Our target is a DUF1540 domain-containing protein from Bacillota. The site we are looking at joins two stretches that lie far apart in its sequence, and it offers acidic side chains, an arginine and a good deal of accessible backbone.

Here is the target: MANLKCVVENCTYNKDCLCSKGDIMVGGKHACDCDGTCCESFAQKREGRESFSNSLSHPSHTISIDCEAVKCIYNSNYKCVADHVDIKGCGASDCRETACATFSEK

And here is the starting design, a minibinder of 90 residues: PSREAVEALREVIREIVSGRYENRLAKRALRLAQKVGVDAAIDVYIRVAEEHGSPEAREFIERFREAKRRRISWDEFNRLKREFLEAVRR

This is the structural model for those sequences.
Amino acid sequence: MANLKCVVENCTYNKDCLCSKGDIMVGGKHACDCDGTCCESFAQKREGRESFSNSLSHPSHTISIDCEAVKCIYNSNYKCVADHVDIKGCGASDCRETACATFSEK
Amino acid sequence: PSREAVEALREVIREIVSGRYENRLAKRALRLAQKVGVDAAIDVYIRVAEEHGSPEAREFIERFREAKRRRISWDEFNRLKREFLEAVRR
């Protein structure tokens, strides 16, 4: 479990820079830097008001992170073991436009 | 907006349209669009749509022109450009 900060305010799961999904998948199997990664769980907000009637859980400071970026020093058996994870990609409309800013190559 | 940045954006979008829509390329396009601003980015997408010439791309030319006249927000622009990229890449 990691403390997550996410600046991707355009994501439907983002609330006050926290993630309300509970777990996420970081992609980028061959990534050698953070630009090669992505948050595969990204989902763009619909136009207009946010939905408050679905089954979304309350946002949490901690989150479970699965990660395909095996070159990252924090990747342990496809799980992130970092204490803090930052997700970047302000203004993203596609998961490829997001990234794990905490990525550090071995 | 820098002419260099506008030209760089055009080149990156052309690469994306040709089917190499990778994480790094997507981020480069996003950063360049943010640097040049919505107005200039729309102009670049119109040029790319005109150069592509497919029926799918041509449907977006007027949508982009209307978007520019309406001075749409960054969020609205991002939705429109995502629809465009999805349409022309398949």
């Amino acid at each position: 479990m990691a403390n997550l900060k996410c600046v991707v305010e355009n994501c439907t799961y983002n609330k006050d820079c926290l993630c309300s999904k509970g777990d996420i998948m970081v992609g980028g199997k061959h990534a050698c830097d953070c630009d090669g990664t992505c948050c595969e769980s990204f989902a763009q907000k619909r136009e207009g008001r946010e939905s408050f009637s679905n089954s979304l859980s309350h946002p949490s400071h901690t989150i479970s992170i699965d990660c395909e970026a095996v070159k990252c020093i924090y990747n342990s058996n496809y799980k992130c073991v970092a204490d803090h994870v930052d997700i970047k990609g302000c203004g993203a409309s596609d998961c490829r436009e997001t990234a794990c800013a905490t990525f550090s190559e071995k | 907006p820098s002419r260099e940045a506008v030209e760089a954006l055009r080149e990156v979008i052309r690469e994306i349209v040709s089917g190499r829509y990778e994480n790094r390329l997507a981020k480069r396009a996003l950063r360049l669009a943010q640097k040049v601003g919505v107005d200039a980015a729309i102009d670049v997408y119109i040029r790319v749509a005109e150069e592509h010439g497919s029926p799918e791309a041509r449907e977006f030319i007027e949508r982009f022109r209307e978007a520019k006249r309406r001075r749409i927000s960054w969020d609205e622009f991002n939705r429109l450009k995502r629809e465009f990229l999805e349409a022309v890449r398949r």

Every structure and every shift in binding here is computed, with no measurement to confirm it.

At the start, binder helix 2 supplies K27, which hydrogen bonds to the backbone of target D35, T37, R96 and T98. On the same helix, N23 bonds to the backbone of target G36, while R24 and R31 form salt bridges with target D33 and D35. From helix 5, N78 reaches the backbone of target G91, and K81 pairs with target E97. Each candidate makes substitutions in the running best, which for now is this design.

We begin with R24P, and predicted affinity falls sharply. The arginine's salt bridge with target D33 is gone, and the binder can no longer be placed with confidence. Proline also lacks the backbone NH that a helix uses for hydrogen bonding, so the damage may extend to helix 2 itself.

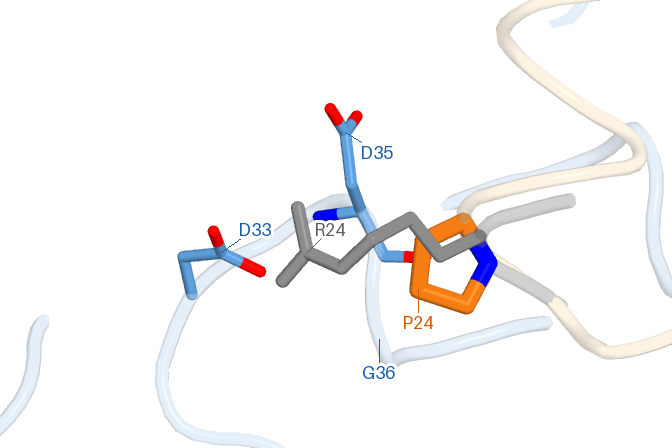
R24P near target D33, D35 and G36, with the old side chain in gray, the new one in orange and target residues in blue. Throughout, dashed lines are the polar contacts of just the one model drawn; a bond that most other predictions lack is treated as absent in the text.

With R31K/D75Q, predicted affinity stays about level. Binder R31 gives up its salt bridge with target D35, binder D75 its glancing contact with target N10, and neither replacement finds a lasting partner. Binder Q34 also loses its bond to the backbone of target C90. These contacts seem dispensable here, but nothing is gained, so we keep the starting design.

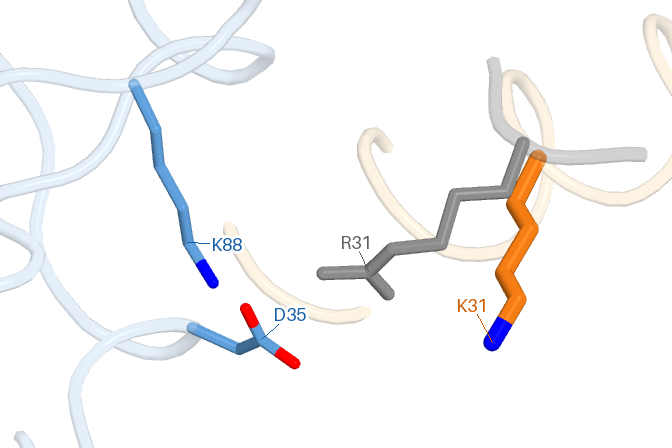
R31K, shown with target D35 and K88.

Next comes K27Y/Q34W, which underperforms in silico. The binder adopts a different pose: its Y27 lies against target M25, D66 and their neighbours, and its W34 against residues including target Y13 and K21. Plausibly, tyrosine cannot reproduce the backbone bonds gathered around lysine's small ammonium group, though either substitution could drive the move.

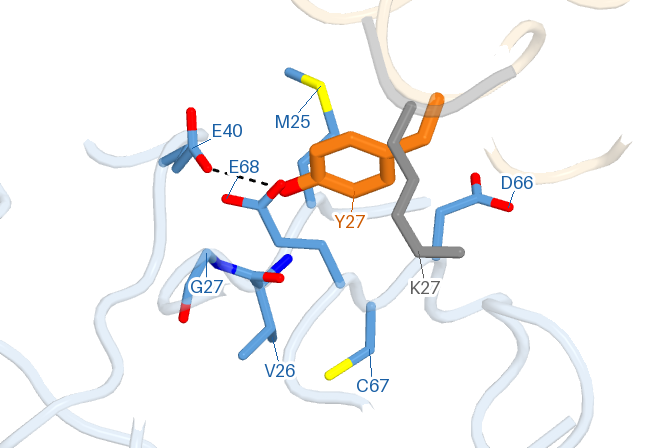
K27Y, with the old binder laid onto the new pose, among target M25, V26, G27, E40 and D66.

N23Y/A26N is far inferior by the score. In the running best, binder N23 fits against target G36 and C38, and binder A26 rests on target R96. The candidate has no reliable pose to inspect. A bulky ring may not fit the asparagine's place, but we cannot separate the two changes.

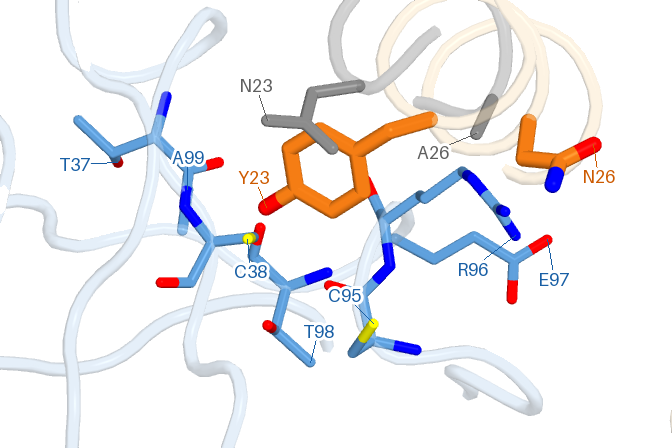
N23Y/A26N laid onto the earlier design's pose, near target T37, C38, R96 and E97.

Now take L30K/R82G: predicted affinity rises. Leucine 30 rests against target G91 and E97, whereas lysine hydrogen bonds to the backbone of target C90. Glycine 82 surrenders the arginine's bond to target Q44 and only grazes target S93, and binder Q34 and N78 lose their bonds to target backbone too. A flexible, positive donor may suit this polar, acidic patch, although the credit belongs to the pair. Both substitutions enter the running best.

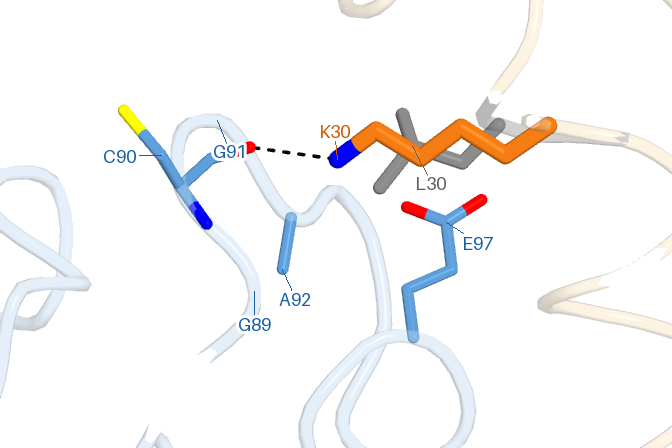
L30K beside target C90, G91 and E97.

K30W underperforms that design in silico. Tryptophan lies against target G89 and E97 but drops the bond to target C90. Even with binder N78 gaining bonds to target G91 and S93, the trade is unfavourable, suggesting that lysine's charged tip is worth more here than a broad ring. K30 stays.

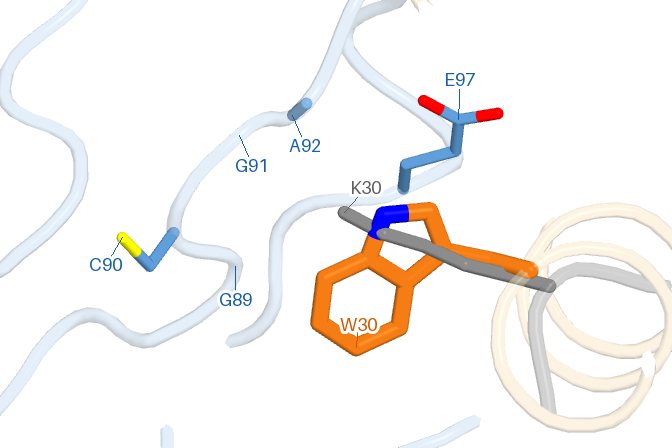
K30W beside target G89, C90 and E97.

For Y21R/N23Y, predicted affinity falls steeply. Beforehand, binder Y21 touches target D94 and R96, and binder N23 bonds to target G36; afterwards, no trustworthy pose emerges. Both candidates containing N23Y have behaved this way, which casts suspicion on it without isolating it.

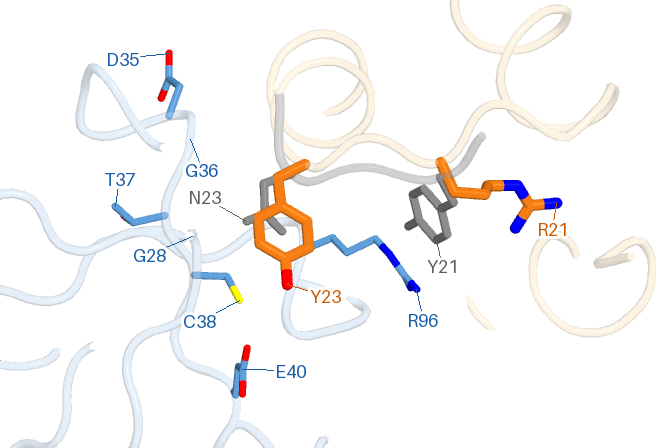
Y21R/N23Y with target G36, T37, C38 and R96.

A26Y outperforms the running best in silico. Alanine touches only target R96, while tyrosine spans target D94 and R96. Around it, binder Y21 stops resting on those two residues, binder N23 gains contact with target R96, and binder N78 bonds to target G91 and S93. Aromatic rings often lie well against arginine, which may explain the benefit. This substitution stands alone, so it earns the credit, and we carry it forward.

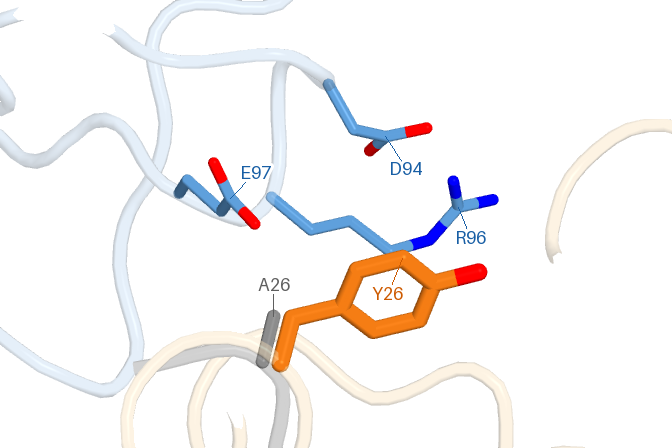
A26Y with target D94, R96 and E97.

N23S/N78I is inferior by the score. Serine 23 keeps contact with target R96 but loses target G36, T37 and C38. Isoleucine 78 keeps its main-chain bond to target S93 but cannot bond to target G91, and a salt bridge between binder K30 and target E97 also disappears. Either asparagine's hydrogen bond could account for the loss.

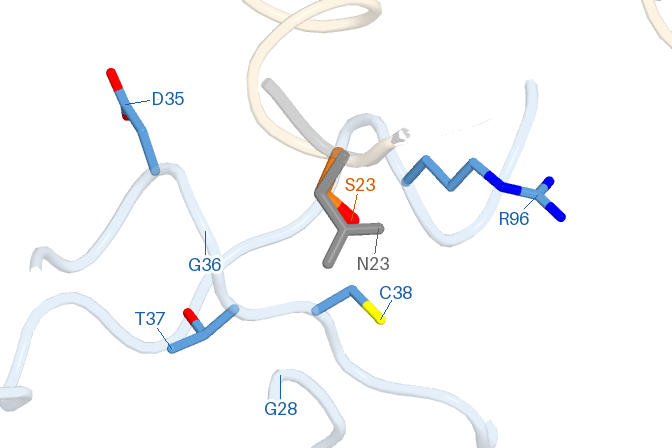
N23S near target G36, T37, C38 and R96.

With Y21R/W74F, predicted affinity rises, and both substitutions join the running best. Binder position 21 bonds to target R96 through its main chain before and after, and position 74 has no persistent target contact with either ring. Elsewhere, binder N78 gains a bond to target E97, while binder K30 loses its salt bridge there and binder K81 its bond to target S93. These contacts do not clearly explain the gain. Still, seeing Y21R tolerated strengthens our suspicion of N23Y.

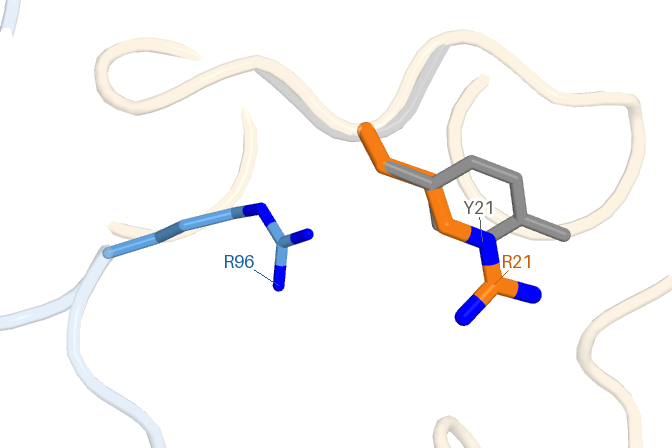
Y21R next to target R96.

R24Q/Y26D underperforms in silico. Glutamine 24 touches target D35 and G36 but forfeits the salt bridge with target D33. Aspartate 26 still meets target R96, yet brings a negative charge close to target D94, and binder R21 loses its main-chain bond. A poorer match of charges is the likely cost.

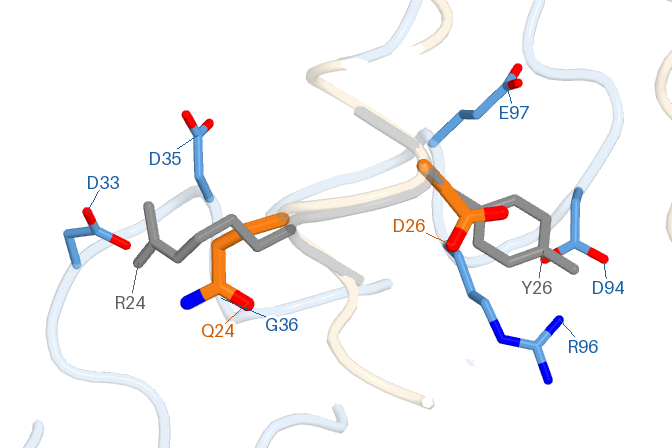
R24Q/Y26D with target D33, D35, D94 and R96.

At the same positions, R24M/Y26K makes predicted affinity fall a long way. The modelled placement is too uncertain to give new contacts. We can say that methionine has no charge to offer target D33, and lysine has no ring to lay across target D94 and R96, and might repel the latter.

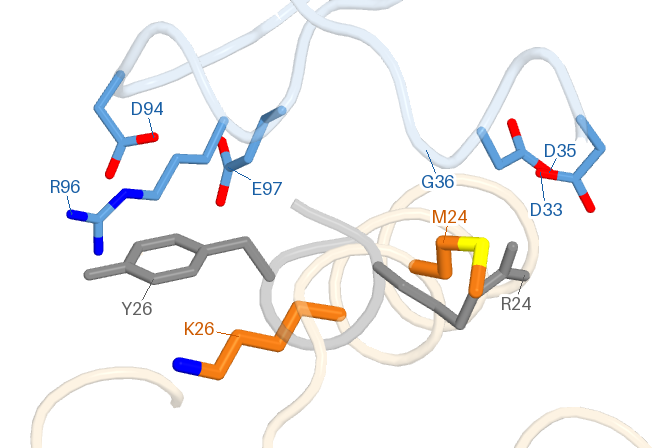
R24M/Y26K with target D33, D35, D94 and R96.

Y26I, on its own, is inferior by the score. Isoleucine touches target R96 but no longer reaches target D94, and binder N78 loses its bond to target S93. Binder K30 regains its salt bridge and binder E86 is no longer close to the like charge of target D94, but that does not compensate. The tyrosine's reach and flat shape appear to matter.

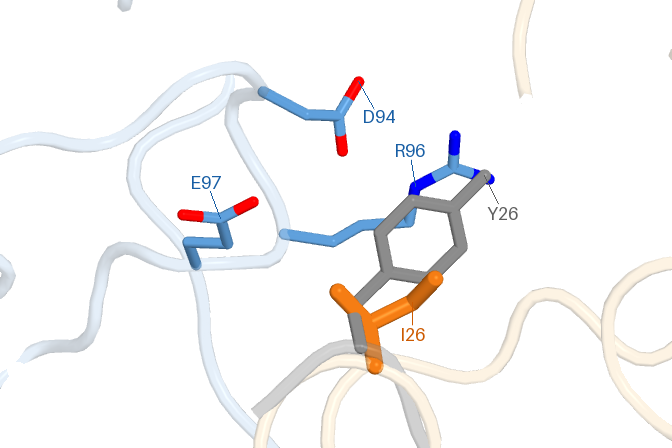
Y26I beside target D94, R96 and E97.

R21G/N23D underperforms heavily in silico, leaving no dependable pose. Aspartate has nearly the shape of asparagine, but cannot donate the hydrogen bond to the backbone of target G36, and it adds negative charge near an acidic stretch. Glycine may also loosen the binder loop that bonds to target R96, so the cause could be shared.

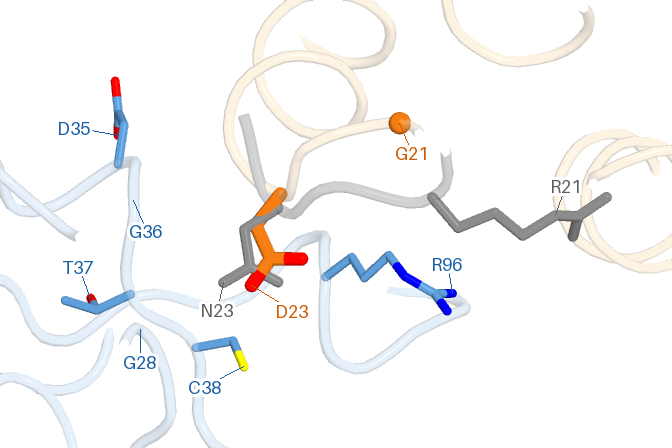
R21G/N23D near target D35, G36, C38 and R96.

K27R/R31A brings a large fall in predicted affinity, and again the binder cannot be placed reliably. Alanine removes the salt bridge with target D35, but losing that bridge in R31K/D75Q makes little difference. That points tentatively to K27R: arginine keeps the charge, yet its broad tip may not fit among the target backbone groups that surround the lysine.

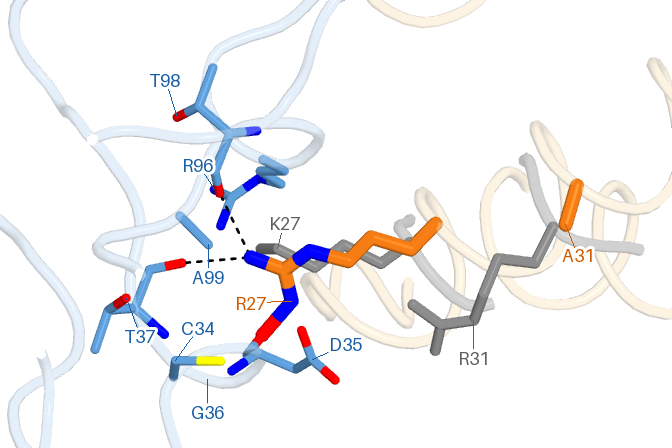
K27R/R31A with target D35, T37, R96 and T98.

R24K/Y26F is inferior by the score. Lysine 24 keeps the salt bridge with target D33 and also touches target D35 and G36, while phenylalanine 26 still covers target D94 and R96. The contacts leave this result unexplained. Arginine's geometry or tyrosine's hydroxyl may contribute something that a close relative lacks.

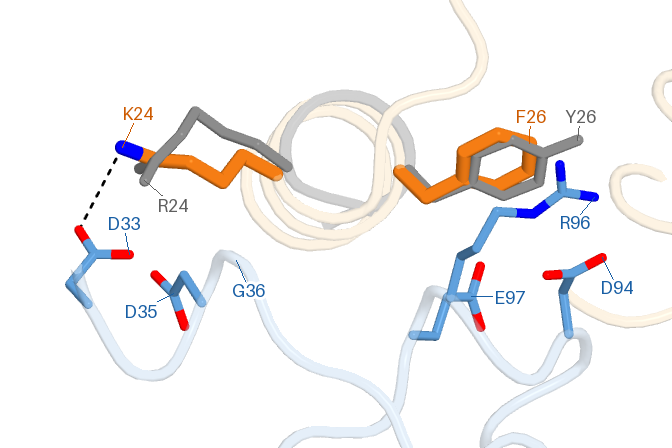
R24K/Y26F with target D33, G36, D94 and R96.

For N78L, predicted affinity falls sharply. The main-chain bond to target S93 survives, but the bonds to target E97 and the backbone of target G91 vanish. Since leucine is of similar size and is the only substitution, this is good evidence that the position depends on its polar amide.

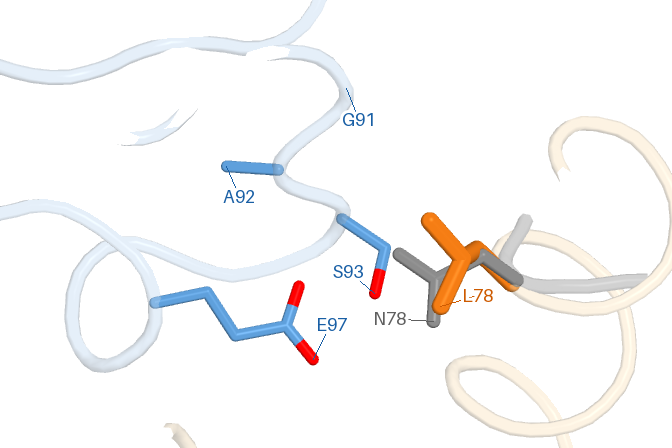
N78L among target G91, A92, S93 and E97.

R24Y/N78K underperforms by a wide margin in silico. Tyrosine 24 exchanges the salt bridge for hydrogen bonds to target D33 and the backbone of target C32, with added packing. Lysine 78 merely brushes target C90, G91 and S93, and binder K30 loses contact with target E97. Given N78L, the missing asparagine bonds could explain much of this.

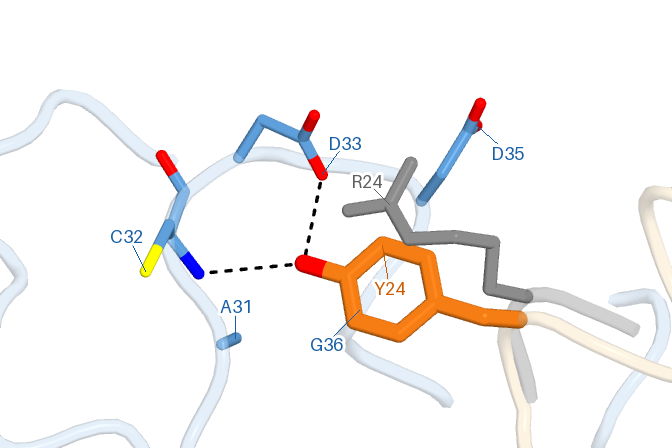
R24Y near target C32, D33, D35 and G36.

The best design overall is therefore Y21R/A26Y/L30K/W74F/R82G, with a confidently modelled interface and predicted affinity far above that of the start.

Its sequence is: PSREAVEALREVIREIVSGRRENRLYKRAKRLAQKVGVDAAIDVYIRVAEEHGSPEAREFIERFREAKRRRISFDEFNRLKGEFLEAVRR

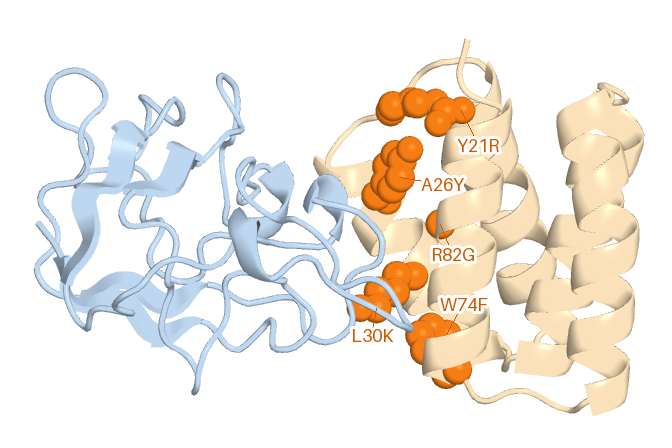
The whole final complex, with the target in pale blue, the binder in pale orange and side chains that differ from the start as orange spheres.

So what does this target want from a binder? The predictions favor well-fitted hydrogen bond donors facing its backbone: lysine at binder position 27 to link both stretches of the site, asparagine at 23 for target G36, lysine at 30 for target C90, and asparagine at 78 for target G91, with a further bond to target E97. Single substitutions support the choices at 30 and 78, while the case for 23 and 27 rests on paired ones.

They also favor tyrosine at binder position 26, across target D94 and R96, and positive partners for the acids, with binder R24 facing target D33. Binder K81 pairs with target E97 but is untested, and the salt bridge from binder R31 seems less important. Binder R21, F74 and G82 arrive in favourable pairs, so their individual worth is unknown.

What the predictions discourage is proline in helix 2, a charged or branched aliphatic residue at 26, tryptophan at 30, and giving up the amide at 23 or 78. Even swaps between lysine and arginine at 24 and 27 deserve caution, because in these models the shape and reach of a side chain appear to count alongside its charge.